User: How does this 67-residue minibinder sit on its target, a response regulator from Larkinella?

Starting design: SYEERREFFLSSSRRLIRGLRSARARGKLPPDAVFQAAENLLASGEEFAAADEESRRLSEELRAAAQ

Target, possibly one domain of the protein: MQLKNNLIFIVDDDDDDRFMLWQAFQKNQPRCLLFTFSDGQELLDHLSDYYDVPDLIILDQDMPVMDGFATLKRLKKSSRLRSIPTVILGSSLAPGENRGGNESGADALLIKPTRYSELVQLASRLCPANRSYS

Predicted starting complex, target first:
């Protein structure tokens, strides 16, 4: 039995941003199964259960109580979860606040696009259809 | 292509069914994220369920598992 589809978890506390990101993934031939979460604790509770481990976690940086970096730290403490590729999306990254993606342990730190067309392009990069190249 | 979208529907459905059944076996409610994914998948899969028996069976199975 082969699993061709990517399972992607999206965590963002802003309902509008979460919905827009979800829509962006659907626009480019939905090749990825998407689970969405409203905060980092909800994500961690889900991952402590017996459901599938995702192929990618997308964390909004700016979340109340437990932000994206705090959530990432929790993921990295687990031997089972630390290997999951993780991307953090920020709305604005000051150089002093974020000294680079590698220091946080994230696989990438990206500025969350403000234009929908750019969000669609980002989603296409994170969930490539059938490994096709242009 | 139709075949690529059908394969996505079939494999994703099997994955969700496994997860939903695992939650039930442990006496737990499935998380909202799993229900949302199942509903979206069922909606997008109607064309496959109308077109072939395997897709129809899996759609029915997923719907039952998601109740």
């Amino acid at each position: 039995m082969q699993l061709k589809n990517n399972l992607i978890f999206i965590v963002d506390d802003d309902d509008d941003d979460r919905f827009m990101l979800w829509q962006a993934f659907q626009k480019n031939q939905p090749r990825c199964l998407l689970f969405t979460f409203s905060d980092g604790q909800e994500l961690l509770d889900h991952l402590s259960d017996y459901y599938d481990v995702p192929d990618l976690i997308i964390l909004d940086q700016d979340m109340p109580v437990m932000d994206g970096f705090a959530t990432l730290k929790r993921l990295k403490k687990s031997s089972r979860l630390r290997s999951i590729p993780t991307v953090i999306l920020g709305s604005s990254l000051a150089p002093g606040e974020n000294r680079g993606g590698n220091e946080s342990g994230a696989d990438a730190l990206l500025i969350k696009p403000t234009r929908y067309s750019e969000l669609v392009q980002l989603a296409s990069r994170l969930c490539p259809a059938n490994r096709s190249y242009s | 292509s139709y075949e690529e979208r059908r394969e996505f529907f079939l494999s994703s459905s099997r994955r969700l069914i496994r997860g939903l059944r695992s939650a039930r076996a442990r006496g737990k409610l499935p998380p909202d994220a799993v229900f949302q994914a199942a509903e979206n998948l069922l909606a997008s899969g109607e064309e496959f369920a109308a077109a072939d028996e395997e897709s129809r069976r899996l759609s029915e199975e997923l719907r039952a598992a998601a109740q």

Model: Two binder helices lie across the target strand carrying Leu33, Phe35 and Phe37. From helix 1, Phe8, Ser12 and Leu16 gather around target Leu33, while Arg15 forms a salt bridge with target Asp52. From helix 2, Ala33, Val34 and Ala37 meet target Phe35, and Asn40 rests on target Trp22. The connecting loop reaches target His46 and Asp49. Every structure, gain, loss and neutral result here is computed rather than measured.

User: What does changing binder Ala25 to Ser do?

Model: It leaves the predicted stability of the complex about the same. Neither side chain keeps a contact with the target from this helix 1 position, so the added hydroxyl appears to have no partner there. The starting design remains the current lead.

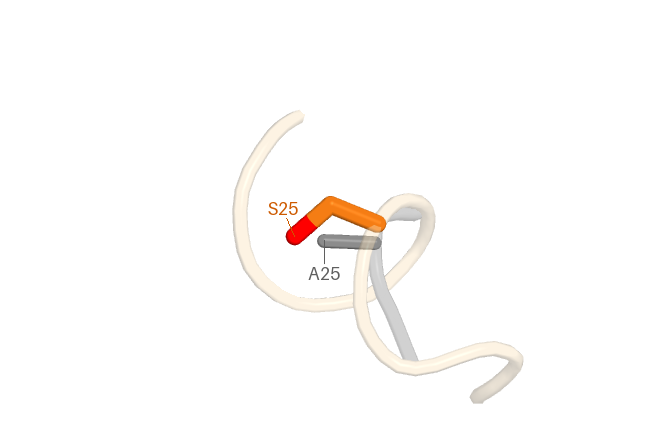
Ala25 to Ser, with the old side chain gray and the new one orange; target residues, blue in close-ups, are too distant to appear here. Here and below, any dashes link polar atoms that lie close in one sampled model; the text goes by what most predictions agree on, which may be fewer bonds.

User: And Ser11 to Gln?

Model: By the model, binding is about as likely as before. Serine in helix 1 hydrogen-bonds to target Asn5, whereas glutamine leans against it. Binder Phe8 and Ser12 lose their contacts with that asparagine, while binder Lys28 gains packing against target Asp49. The substitution is not kept.

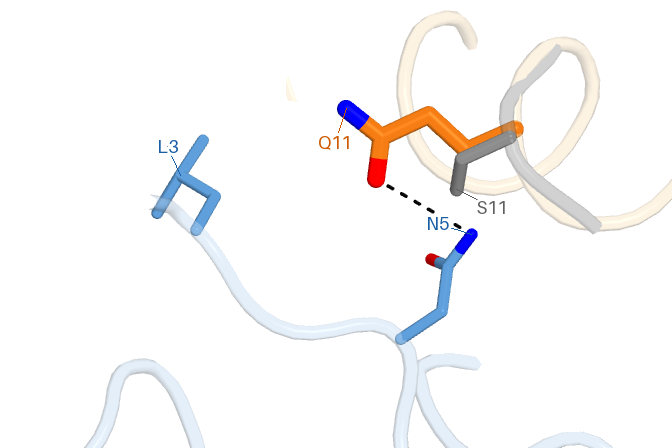
Ser11 to Gln, with target Leu3 and Asn5.

User: What about Asn40 to Phe?

Model: This is predicted to destabilize the complex, so it is dropped. The helix 2 residue still meets target Trp22 and now reaches Gln26, but binder Ser12 loses its hydrogen bond to target Asn5. The previous trial loses that bond without a penalty, so the contacts give no clear explanation.

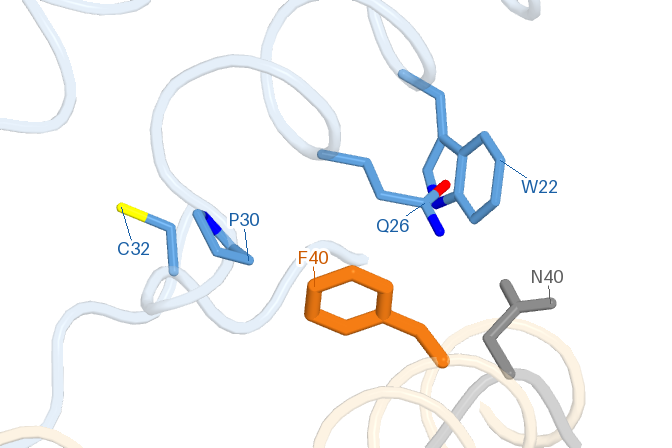
Asn40 to Phe, with target Trp22, Gln26, Pro30 and Cys32.

User: Suppose Phe8 to Met, Arg14 to Asn, Arg26 to Met and Val34 to Ile come together?

Model: That design is far less likely to bind, by the model, and is set aside. It has no reliable placement from which to read new contacts. Beforehand, Phe8 nestles against target Asn5 and Pro30 through Leu33, Val34 meets target Phe35, Arg26 grazes the target and Arg14 has no lasting contact. The two packing positions are plausible culprits, but this trial cannot separate them.

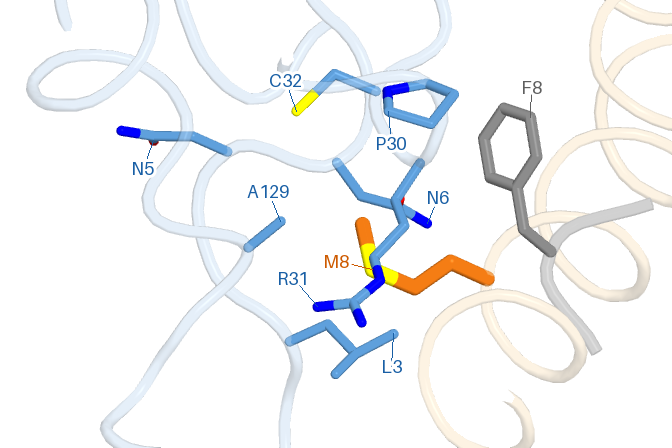
Phe8 to Met, with target Leu3, Asn5, Asn6, Pro30, Arg31, Cys32 and Ala129.

User: How does Phe8 to Thr fare alone?

Model: It is predicted to destabilize the complex greatly, and phenylalanine stays. The binder no longer settles into a dependable position. A short, polar threonine probably cannot cover the patch around target Arg31, Cys32 and Leu33 as a broad aromatic ring does.

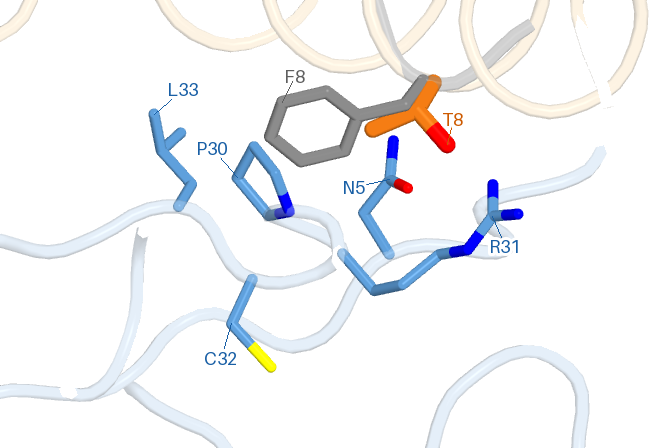
Phe8 to Thr, overlaid on the earlier pose, with target Asn5, Pro30, Arg31, Cys32 and Leu33.

User: What happens with Ala33 to Pro?

Model: Proline is predicted to stabilize the complex, and this design becomes the current lead. It sits against target Phe35 and Phe37 just as alanine does, so new partners do not explain the gain. Proline is often comfortable near the start of a helix, and it may steady helix 2 while offering more nonpolar surface to those rings.

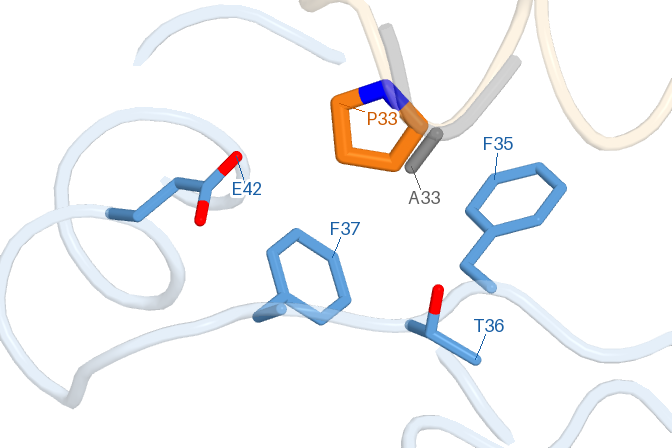
Ala33 to Pro, with target Phe35, Thr36, Phe37 and Glu42.

User: And next door, Asp32 to Arg?

Model: The model makes this design more likely to bind, so Arg32 joins Pro33 in the current lead. Aspartate has no steady partner, while arginine just reaches target Glu42. Replacing a negative charge with a positive one near that acid may help, although the contact is faint. The gain comes despite binder Arg15 losing a salt bridge to target Asp55.

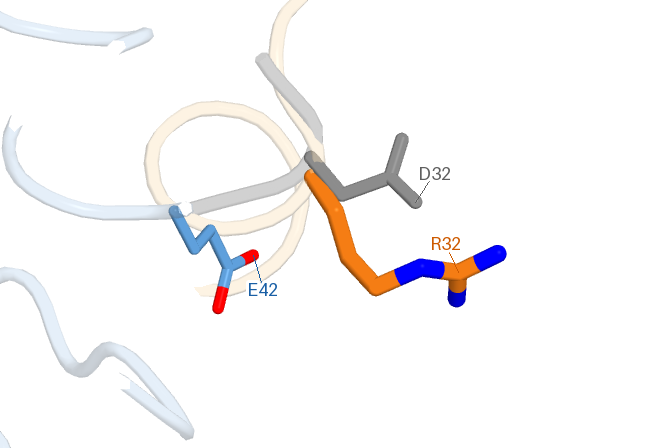
Asp32 to Arg, with target Glu42.

User: What does Gly19 to Leu do?

Model: It is predicted to destabilize the complex, leaving the current lead unchanged. Glycine in helix 1 only brushes target Tyr51. Leucine lies against target Phe35, Tyr50 and Asp52, and binder Ala23 gains contact with that Tyr50. Nonpolar bulk beside the charged aspartate could carry a cost, though the contacts do not settle the cause.

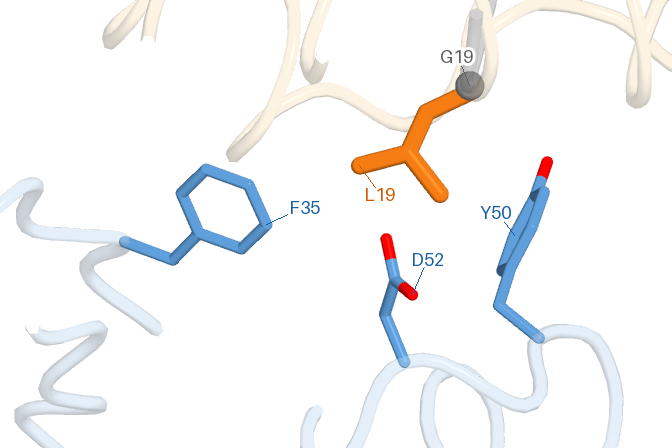
Gly19 to Leu, with target Phe35, Tyr50 and Asp52.

User: How about Arg5 to Asp?

Model: Binding becomes less likely, by the model, and the current lead stands. This helix 1 position trades packing against target Gln29 for a salt bridge with target Arg31, which also pairs with binder Glu4. Meanwhile, binder Arg15 loses a hydrogen bond to the backbone of target Asn5. The new charge pairs apparently fail to repay what is lost here.

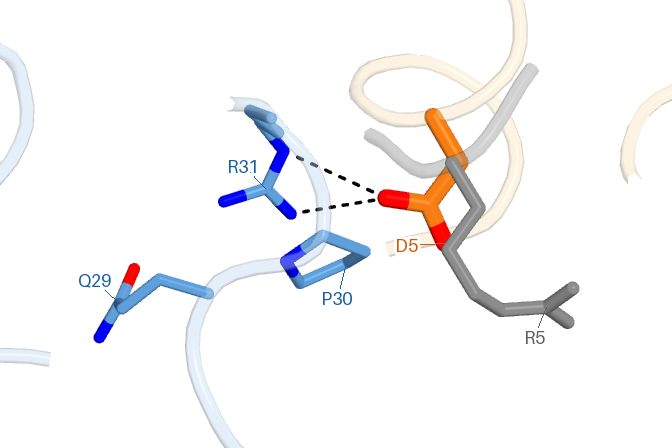
Arg5 to Asp, with target Gln29, Pro30 and Arg31.

User: What comes of combining Phe8 to Trp, Ser12 to Thr, Gln36 to Leu and Ser44 to Asp?

Model: Together they are predicted to destabilize the complex severely, and none is kept. No trustworthy arrangement emerges. In the current lead, Phe8 and Ser12 both touch target Leu33, Ser44 skims target Arg31, and Gln36 has no regular partner. Enlarging two neighbors on helix 1 may crowd the interface, but no single substitution can be blamed.

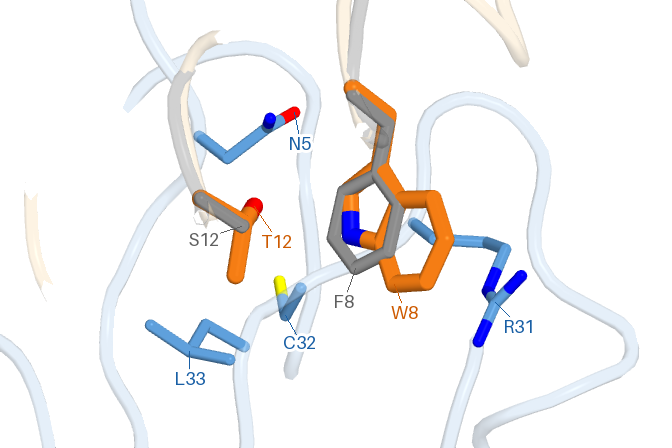
Phe8 to Trp and Ser12 to Thr, overlaid on the earlier pose, with target Asn5, Arg31, Cys32 and Leu33.

User: And Asn40 to Val?

Model: The valine variant is less likely to bind, by the model, so asparagine stays. Contact with target Trp22 persists, and binder Phe8 gains contact with target Pro30, neither of which explains the decline. Since phenylalanine also fares worse, this position may prefer a polar side chain.

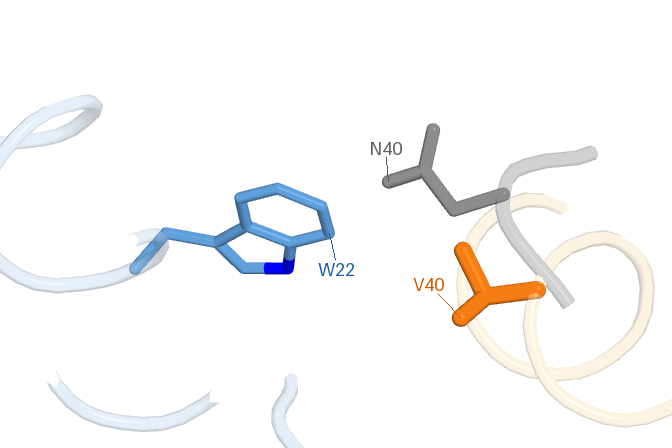
Asn40 to Val, with target Trp22.

User: What is the effect of Glu4 to Leu?

Model: Leucine is predicted to destabilize the complex sharply and is not adopted. Glutamate, early in helix 1, hardly reaches target Gln29, yet the variant cannot be placed with confidence. So light a contact does not account for the drop; the negative charge may matter near target Arg31.

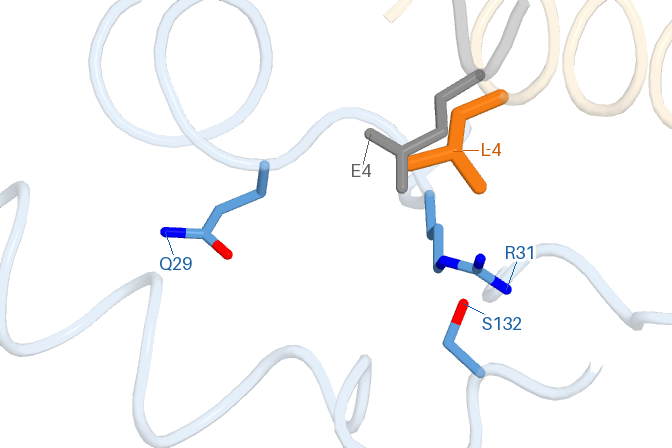
Glu4 to Leu, with target Gln29, Arg31 and Ser132.

User: What about Lys28 to Arg?

Model: Predicted stability is essentially unchanged, and lysine is retained. In the current lead this loop residue only grazes target Asp49, whereas arginine forms a salt bridge with it. Charge pairs open to water often add little, which may be the case here.

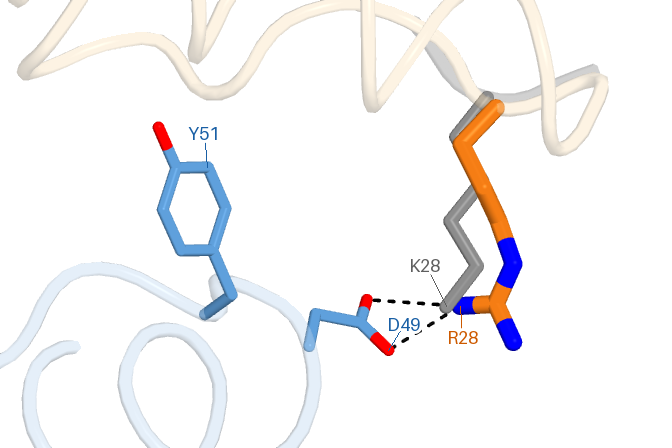
Lys28 to Arg, with target Asp49 and Tyr51.

User: And Arg26 to Ala?

Model: The design is about equally likely to bind, by the model, so the current lead keeps arginine. Alanine gives up a hydrogen bond from helix 1 to the backbone of target Asp49 and makes nothing in its place. That bond seems dispensable.

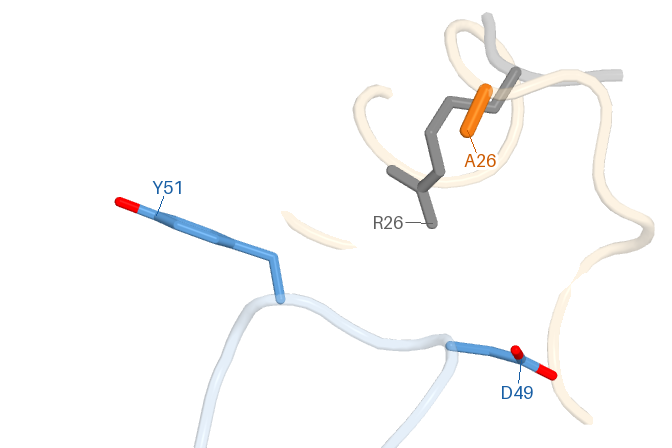
Arg26 to Ala, with target Asp49 and Tyr51.

User: How does Arg15 to Asn turn out?

Model: It is predicted to destabilize the complex strongly and is discarded. Arginine pairs with target Asp52, lies along target Leu7 and hydrogen-bonds to the backbone of target Asn5. With asparagine, no convincing binding position is found. A short, neutral side chain probably lacks both the reach and the charge for those jobs.

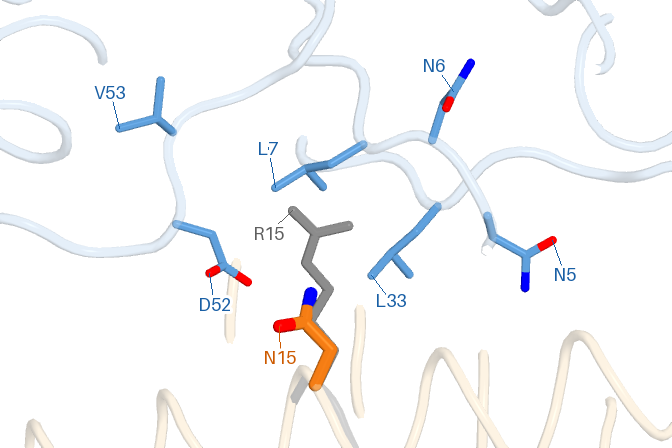
Arg15 to Asn, overlaid on the earlier pose, with target Asn5, Asn6, Leu7, Leu33, Asp52 and Val53.

User: What follows from Leu16 to Lys?

Model: By the model, binding is much less likely, and leucine stays. It rests on target Leu33 and Phe35 from helix 1, while the lysine variant's position is uncertain. Burying a charge against those nonpolar side chains would mean stripping away its water, a likely reason for the loss.

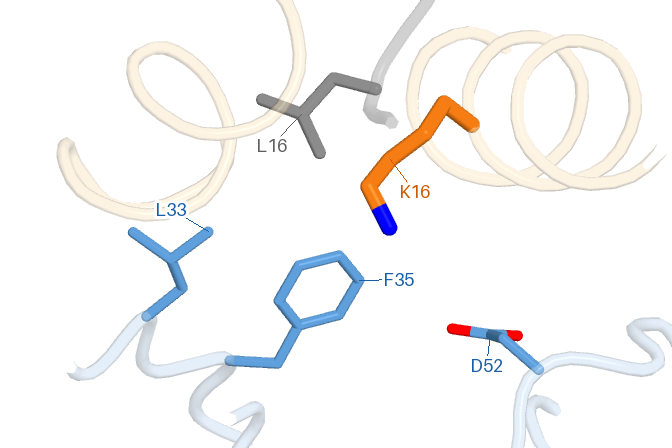
Leu16 to Lys, with target Leu33, Phe35 and Asp52.

User: Take Glu4 to Ile, Arg15 to Leu, Ala37 to Gly and Asn40 to Ser together. What happens?

Model: The set is predicted to destabilize the complex greatly and is not carried forward. The binder has no dependable placement. It gives up the charge that pairs with target Asp52 and the methyl group against target Phe35, and alters residues beside target Gln29 and Trp22. Earlier single substitutions make binder positions 4 and 15 suspects, without isolating a cause here.

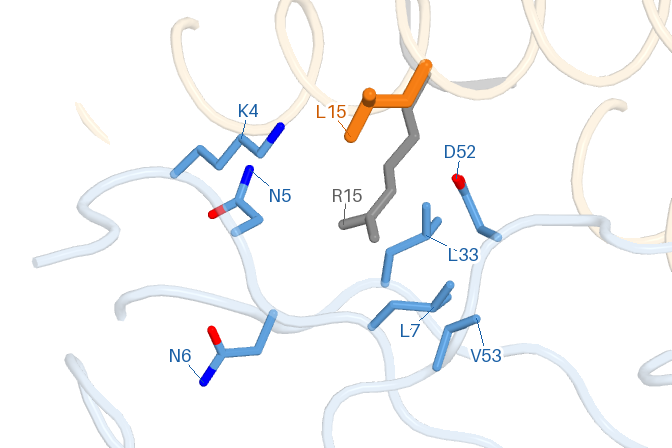
Arg15 to Leu, overlaid on the earlier pose, with target Lys4, Asn5, Asn6, Leu7, Leu33, Asp52 and Val53.

User: And Phe8 to Met, Arg15 to Asp, Pro31 to Glu and Arg32 to Lys?

Model: This variant is far less likely to bind, by the model, so the current lead holds. Its contacts cannot be read reliably. Binder Pro31 and Arg32 previously touch target His46 and Glu42 only lightly. Losing the Phe8 ring and putting an acid opposite target Asp52 could both hurt, though their shares are unknown.

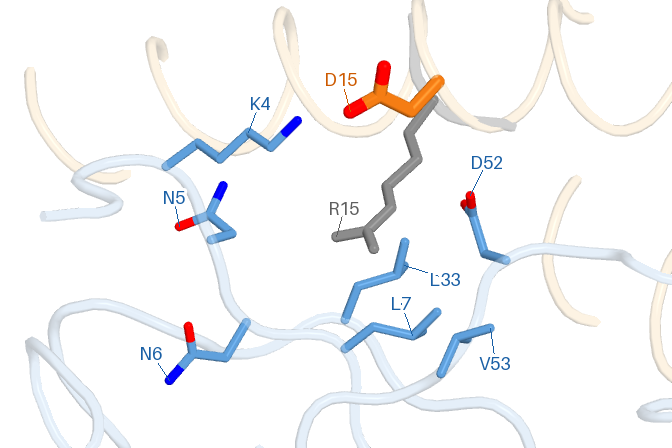
Arg15 to Asp, overlaid on the earlier pose, with target Lys4, Asn5, Asn6, Leu7, Leu33, Asp52 and Val53.

User: What about Arg5 to Asp, Gly19 to Leu, Gln36 to Glu and Phe48 to Ile?

Model: The combination is predicted to stabilize the complex and becomes the current lead. Binder position 5 leaves target Gln29 and joins Glu4 in salt bridges to target Arg31. Leu19 replaces a glancing contact with target Tyr51 by packing against target Phe35 and Tyr50. In helix 2, previously unengaged position 36 hydrogen-bonds to target Thr36, while position 48 still has no steady target contact. Binder Arg18 gains a salt bridge to target Asp52, and binder Arg15 loses its bond to the backbone of target Asn5.

Asp5 and Leu19 each fare worse alone, so their effects seem to depend on their company. No one substitution can take the credit.

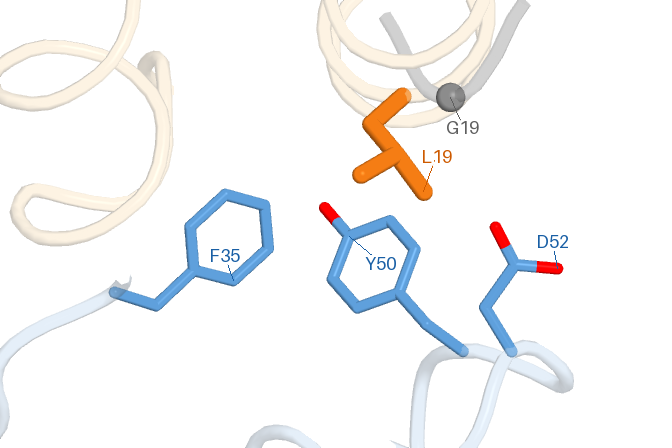
Gly19 to Leu, with target Phe35, Tyr50 and Asp52.

User: Which design is best overall?

Model: The one carrying Asp5, Leu19, Arg32, Pro33, Glu36 and Ile48. By the model, it is far more likely to bind than the starting design, and its interface is predicted with confidence.

Final design: SYEEDREFFLSSSRRLIRLLRSARARGKLPPRPVFEAAENLLASGEEIAAADEESRRLSEELRAAAQ

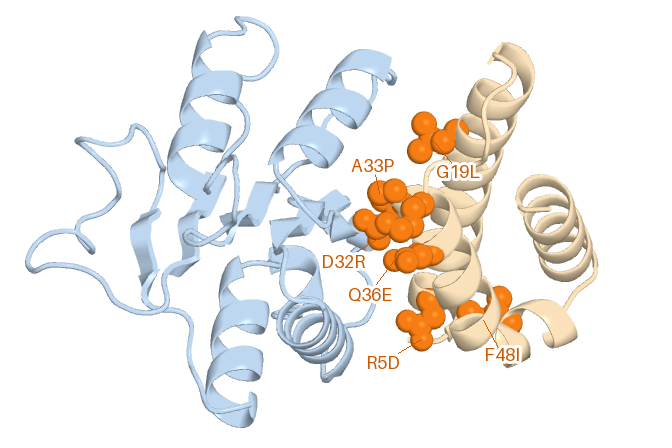
The whole final complex, with the target pale blue, the binder pale orange and side chains that differ from the start as orange spheres.

User: What does this target want from a binder?

Model: The predictions favor nonpolar cover for target Leu33, Phe35 and Phe37: phenylalanine at binder position 8, leucine at 16 and proline at 33, with Val34 and Ala37 alongside. Around that center they favor complementary charges, especially binder Arg15 facing target Asp52, Arg32 near target Glu42, and Glu4 near target Arg31. Binder Asp5, Leu19, Glu36 and Ile48 are supported only as a group.

They argue against a small polar residue at binder position 8, a short neutral one at 15, a positive charge at 16, leucine at 4 and nonpolar replacements for Asn40. Adding or removing a polar contact with target Asp49 changes little, so the predictions favor preserving the nonpolar center and its flanking charges over simply collecting more contacts.